Designing a minibinder for the bacterial protein BN1044_00962

The target is the bacterial UPF0213 protein BN1044_00962, or possibly one domain of it.

Target sequence: MTTEPHETHWHLYLIRTASGALYTGVTTDVERRYQQHQRGTGAKALRGKGPLQLAFSCIVGERGQALRLEYRIKQLNKAQKEKLVTENPEMLEEWFEKV

The site spans helical stretches around target R33, K44 and R63 to Q75, strands carrying W10, Y23 and V26, and nearby loops. The binder has 82 residues and four helices.

Starting binder: QSEEEKEEEEEYSPLSVYEVRSLLNEFEKYIKFSKIEKKFFKKAKKMVLKKAKKDKNMTFEDVKDEFYELMAKYKAEEEAQQ

Predicted starting complex, target first:
């Protein structure tokens, strides 16, 4: 087996902290990464910030596209990130084309 | 634990300085920075590499978080000068 599913599919996600803040990340396995964050073994920025909630996730494709979208989302202000969560788009790049 | 399983954990393990440089080069390749963002990128890359040489515990997410904060800082500084 030479091609692994995780090589072809990156996801972008937002995690809401107990204070209401939104953390943006990318991963090949959202559920695994979310549980790692919940257990305190994930990103340093999220440790001690629980309870956590997975507020948004979306398949985005290849690693490079995920890095690009993560960068652009991290530049959004809080209100724009909340709009993204509320609208819950199926295709994130299309959401950006409308904005 | 096989070597393949350890490789999948690399996203969450500290990066070498070489791996940090490689990740920053991926940003330049894939993010398609604007002309002004390329100016910020040069400064941010230098600072992140400097930190990585001093702090051997930066993971994939730590490098990205530091880089993104520097980009936002430089953008804000540029706007304040105008």
């Amino acid at each position: 087996m030479t091609t692994e599913p995780h090589e072809t599919h990156w996801h972008l996600y937002l995690i809401r902290t107990a204070s209401g803040a939104l953390y943006t990340g990318v991963t090949t396995d959202v559920e695994r990464r979310y549980q790692q964050h919940q257990r305190g073994t994930g990103a340093k920025a999220l440790r001690g910030k629980g309870p956590l909630q997975l507020a948004f996730s979306c398949i985005v494709g290849e690693r490079g596209q995920a890095l690009r979208l993560e960068y652009r989302i991290k530049q959004l202000n809080k209100a724009q990130k909340e709009k993204l969560v509320t609208e819950n788009p199926e295709m994130l790049e299309e959401w950006f084309e409308k904005v | 634990q096989s070597e393949e399983e350890k490789e999948e954990e690399e996203e969450y393990s500290p990066l070498s300085v070489y791996e940090v440089r490689s990740l920053l080069n991926e940003f330049e390749k894939y993010i398609k920075f604007s002309k002004i963002e390329k100016k910020f990128f040069k400064k941010a890359k230098k600072m992140v590499l400097k930190k990585a040489k001093k702090d051997k515990n930066m993971t994939f997410e730590d490098v990205k978080d530091e880089f993104y904060e520097l980009m936002a800082k430089y953008k804000a500084e540029e706007e304040a000068q105008q």

All structures and binding outcomes here come from a model, and none is measured. Each trial edits the parent sequence, meaning the best design so far, and is compared with it. Edited positions always belong to the binder.

1. Problem: Binder loop residue I31 rests against target L67, R68 and Y71, while E37 in helix 3 hydrogen-bonds to Y71. Does I31F+E37K strengthen the binder's hold? Solution: No, predicted binding gets weaker, and the edits are dropped. F31 keeps the same neighbours, but K37 has no steady partner. Losing the carboxylate that accepts a hydrogen bond from the tyrosine may be the cost, though neither edit is tested alone.

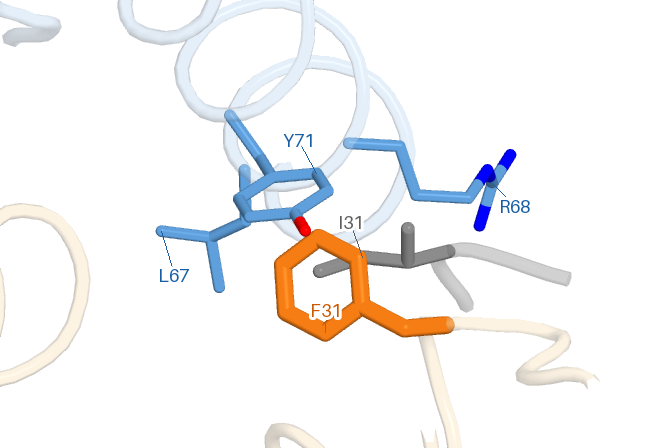
I31F beside target L67, R68 and Y71, with the old side chain gray, the new one orange and target residues blue. Dashes in these pictures mark polar contacts in a single prediction; the text follows the consensus of the predictions, so the two can differ.

2. Problem: Binder Y12 in helix 1 leans on target R33. Could Y12W weaken the interaction? Solution: Unlikely; predicted binding stays similar, and the parent sequence stands. The larger ring meets target Q36 and T41 instead. Binder E7 gains contact with target W10 and T27 while F60 leaves W10 and L67, so gains and losses may cancel.

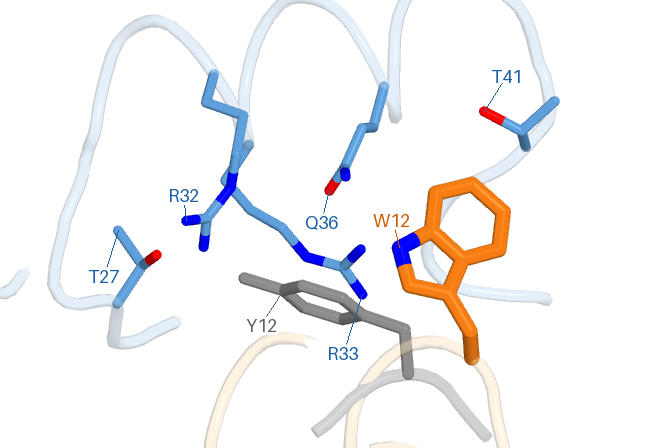
Y12W with target T27, R32, R33, Q36 and T41.

3. Problem: Binder M47 in helix 3 has no steady target contact, and K64 in helix 4 forms a salt bridge with target E70. Indicate whether M47K+K64G raises, lowers or preserves binding. Solution: The model says it preserves it, and the pair is not kept. Neither new residue holds the target. The salt bridge seems dispensable here, perhaps because water competes well for exposed charges.

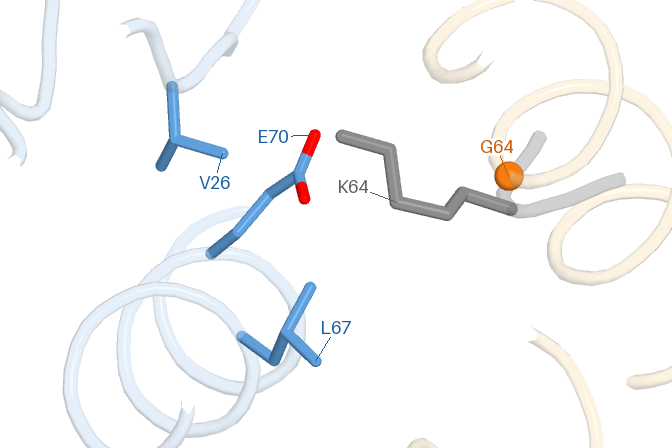
K64G with target V26, L67 and E70.

4. Problem: Binder Y68 in helix 4 hydrogen-bonds to target E70 and lies against Y71 and K74. What is your best estimate of whether Y68H strengthens, weakens or preserves binding? Solution: It strengthens predicted binding, and Y68H enters the parent sequence. Histidine stays against target Y71 and K74 but gives up E70. The smaller ring may fit more comfortably, although the contacts show only losses and do not explain the gain.

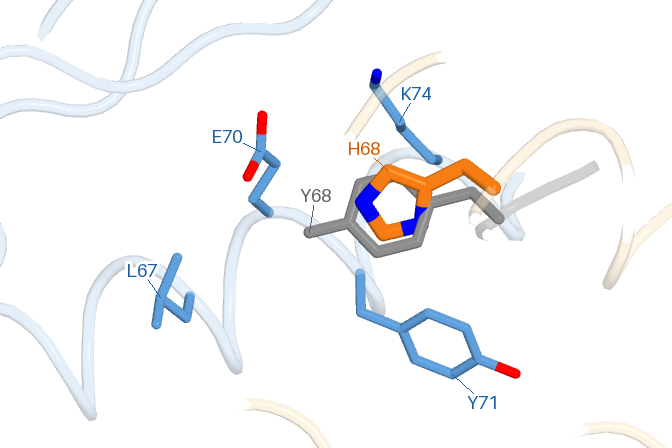
Y68H with target L67, E70, Y71 and K74.

5. Problem: Binder I31 touches target Y71, and E37 hydrogen-bonds to the same tyrosine. Does I31K+E37D tighten the binder's grip? Solution: No, predicted binding gets much weaker, and both edits are discarded. Neither K31 nor D37 keeps a steady contact, and binder F33 also loses Y71. A charged lysine is probably a poor cover for the ring, and the shorter aspartate may not reach its hydroxyl, but their effects cannot be separated.

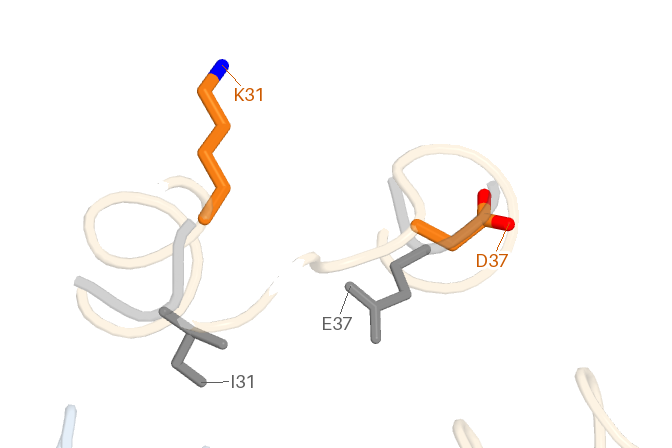
I31K+E37D, with the old binder laid onto the new pose and no target residue near enough to draw.

6. Problem: Binder F60 in helix 4 sits against target W10 and R63. Could F60Y weaken the interaction? Solution: Unlikely; the prediction stays about level, and F60 remains. Tyrosine hydrogen-bonds to target R63 but loses the ring's close fit against W10 and R63. This looks like an even trade of nonpolar contact for a polar one.

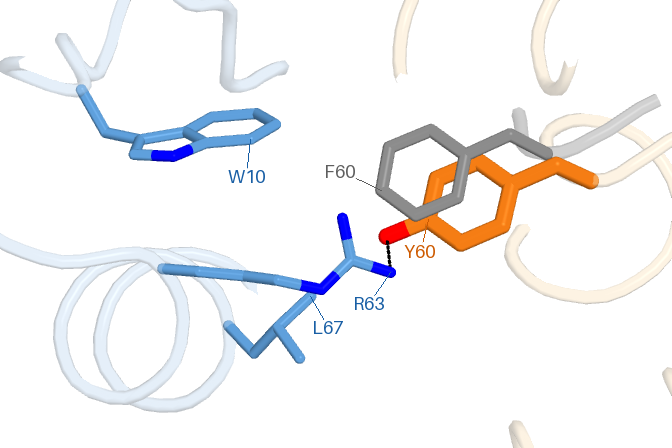
F60Y with target W10, R63 and L67.

7. Problem: Binder F27 in helix 2 presses against target L67. Indicate whether F27M raises, lowers or preserves binding. Solution: It raises predicted binding, and F27M joins Y68H in the parent sequence. Methionine keeps the L67 contact, binder L23 and K64 now reach that leucine too, and F60 meets target V26. A flexible nonpolar chain may let its neighbours settle closer than the rigid ring allows.

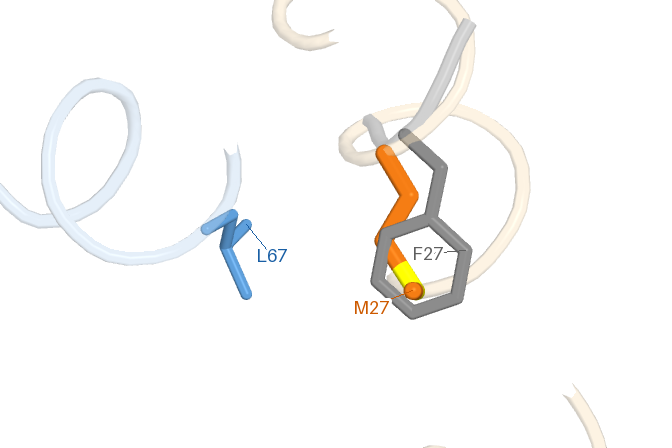
F27M with target L67.

8. Problem: Binder E26 in helix 2 lies along target R63 and L67 and forms a salt bridge with R63. Would you estimate that E26L strengthens, weakens or preserves binding? Solution: It preserves it, by this estimate, and is not adopted. Leucine touches both residues without the charge pair. Nonpolar contact with the leucine and the arginine's long stem may make up for the lost attraction.

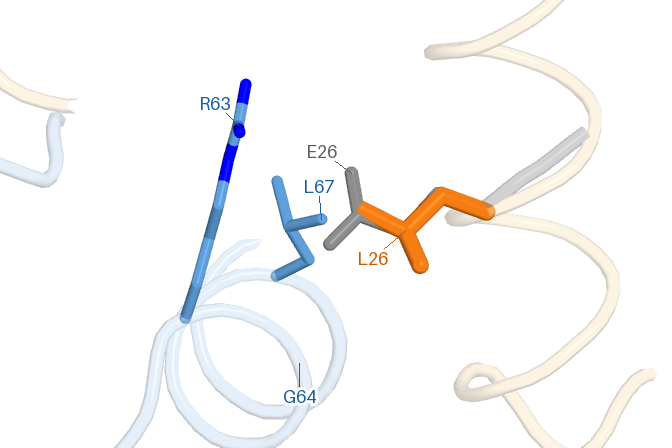
E26L with target R63, G64 and L67.

9. Problem: Binder D65 in helix 4 hydrogen-bonds to target Y23 and forms a salt bridge with K74. Does D65T strengthen the binder's hold? Solution: No, computed binding gets far weaker, so D65 stays. Threonine keeps neither partner, and binder E61 loses its hydrogen bond to target Y13. A carboxylate can serve the tyrosine hydroxyl and the lysine charge together, which a neutral, branched side chain apparently cannot.

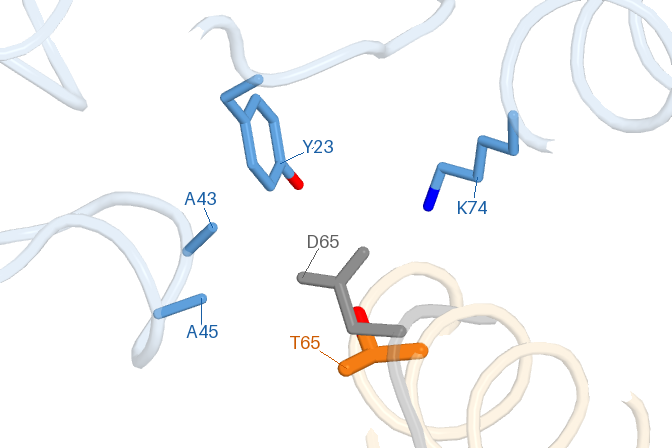
D65T with target Y23, A43, A45 and K74.

10. Problem: Binder E8 in helix 1 forms a salt bridge with target R32 but sits near the like charge of D29. Could E8Q weaken the interaction? Solution: Unlikely; modelled binding stays similar, and the parent sequence is unchanged. Glutamine lies against R32 and hydrogen-bonds to it. Removing the charge plausibly gives up an attraction and relieves a repulsion in similar measure.

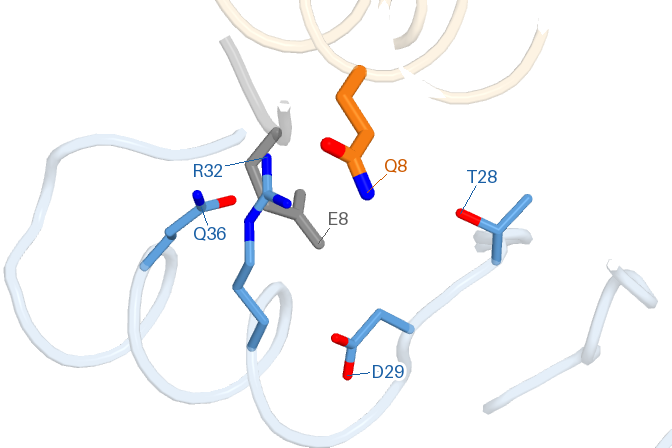
E8Q with target T28, D29, R32 and Q36.

11. Problem: Binder I31 touches target L67 and Y71, while E61 in helix 4 hydrogen-bonds to target Y13 and pairs with the charge of R33. Indicate whether I31T+E61L raises, lowers or preserves binding. Solution: It preserves predicted binding, and neither edit is kept. T31 still touches Y71, and L61 rests against R33 without the polar bonds. Position 31 can evidently vary, which hints that losing E37 matters in trials 1 and 5, although those trials do not isolate it.

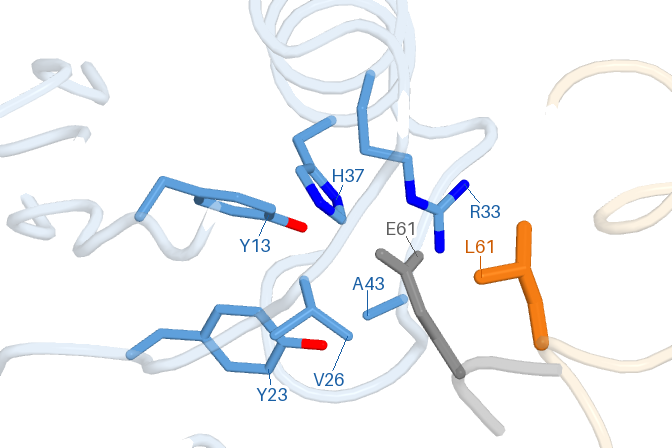
E61L with target Y13, Y23, V26, R33, H37 and A43.

12. Problem: In the loop before helix 4, binder N57 only grazes target K44, and T59 has no steady partner. What is your best estimate of how N57T+T59L affects binding? Solution: It strengthens it, by this estimate, and both edits enter the parent sequence. T57 hydrogen-bonds to target K44, L59 settles against G42, and binder E61 exchanges target Y13 for H37. Glycine leaves backbone exposed for a leucine to cover, so the pair may fasten the two loops together. Neither edit can take the credit alone.

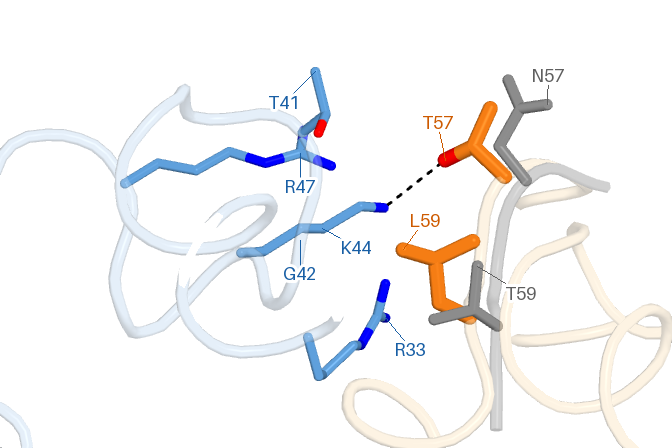
N57T+T59L with target R33, T41, G42, K44 and R47.

13. Problem: Binder Y30 in helix 2 lies over target G64. Does Y30K strengthen the binder's hold? Solution: No, predicted binding stays roughly where it is, and Y30 is retained. Lysine still covers G64, and a backbone hydrogen bond forms with target R68. Its long carbon stem seems an adequate substitute for the ring.

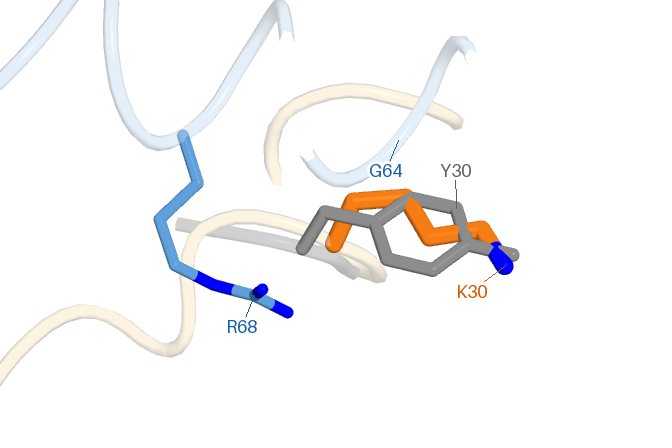
Y30K with target G64 and R68.

14. Problem: Binder E3, near the start of helix 1, makes no steady target contact. Could E3K weaken the interaction? Solution: Unlikely; it should stay similar according to the model, and the edit is set aside. K3 finds no partner either, so the reversed charge probably faces mostly solvent.

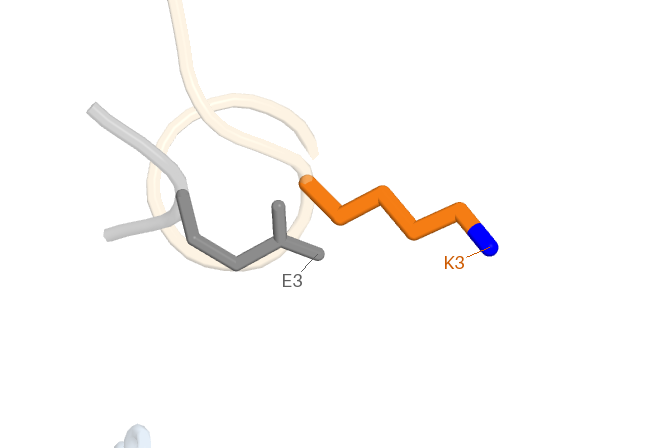
E3K, with no target residue near enough to draw.

15. Problem: Binder E7 in helix 1 touches and hydrogen-bonds to target T8. Indicate whether E7D raises, lowers or preserves binding. Solution: It preserves computed binding and is not carried forward. The shorter aspartate loses T8, and binder E10 loses its salt bridge to target R63. These links at the edge of the site appear to contribute little.

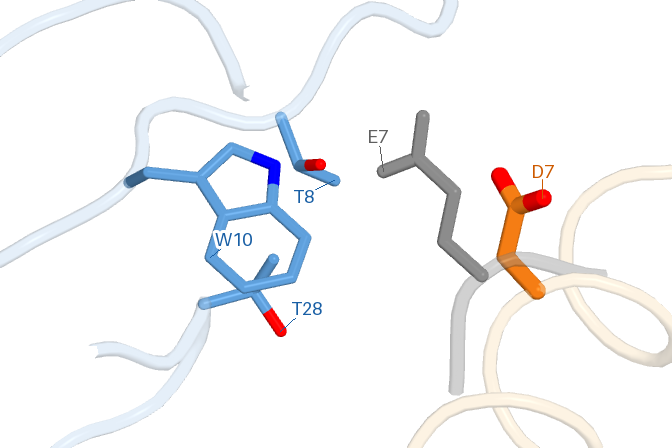
E7D with target T8, W10 and T28.

16. Problem: Binder Y12 now rests against target R32, R33 and Q36. Would you estimate that Y12K strengthens, weakens or preserves binding? Solution: It preserves it, by this estimate, and the parent sequence stands. K12 has no steady contact, and binder E11 loses hydrogen bonds to target T27 and T28, while E3 and E7 gain them with W10 and T27, respectively. As with Y12W, helix 1 seems able to swap contacts at little cost.

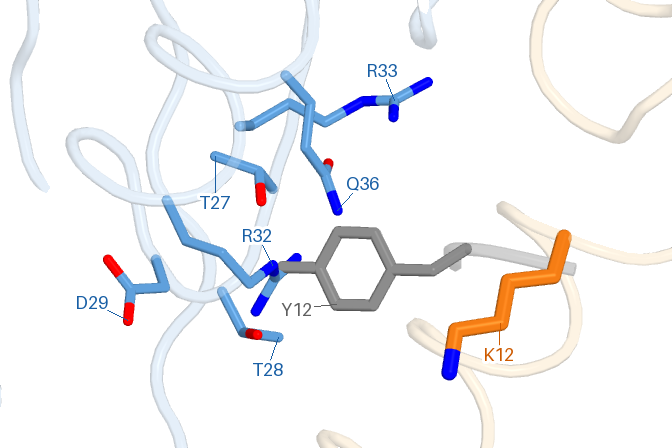
Y12K with target T27, T28, D29, R32, R33 and Q36.

The best design overall comes from trial 12 and carries F27M+N57T+T59L+Y68H. It is predicted to bind far better than the starting binder, and the model is confident about its interface.

Final binder: QSEEEKEEEEEYSPLSVYEVRSLLNEMEKYIKFSKIEKKFFKKAKKMVLKKAKKDKTMLFEDVKDEFHELMAKYKAEEEAQQ

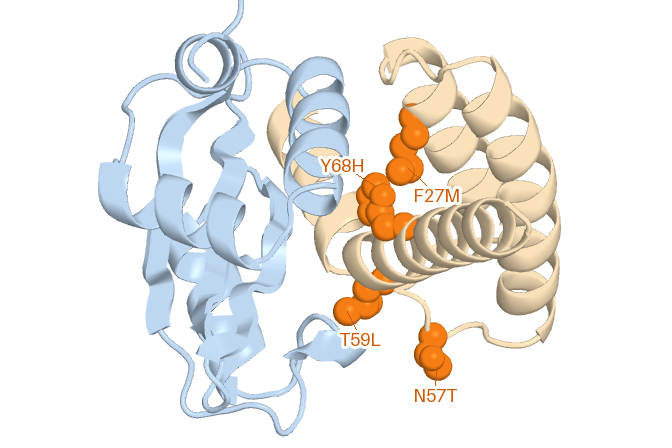
The final complex, with the target pale blue, the binder pale orange and side chains that differ from the start as orange spheres.

What does this target want from a binder? The predictions favor an aspartate at binder position 65 to bridge target Y23 and K74. They also favor surrounding target Y71, with binder E37 hydrogen-bonding to it and I31, F33 and H68 against its ring. Histidine fares better than tyrosine at binder position 68, and flexible methionine better than phenylalanine at 27, beside target L67. Threonine at 57 and leucine at 59 are favored as a pair, engaging target K44 and G42.

Binder positions 3, 7, 8, 12, 26, 30 and 60 tolerate the replacements tried, as do 47 with 64 and 31 with 61, so a lost salt bridge need not lower predicted binding. The changes to avoid, on these predictions, are replacing the carboxylate of binder D65 with threonine and the paired edits at 31 and 37 that strip E37 away from target Y71.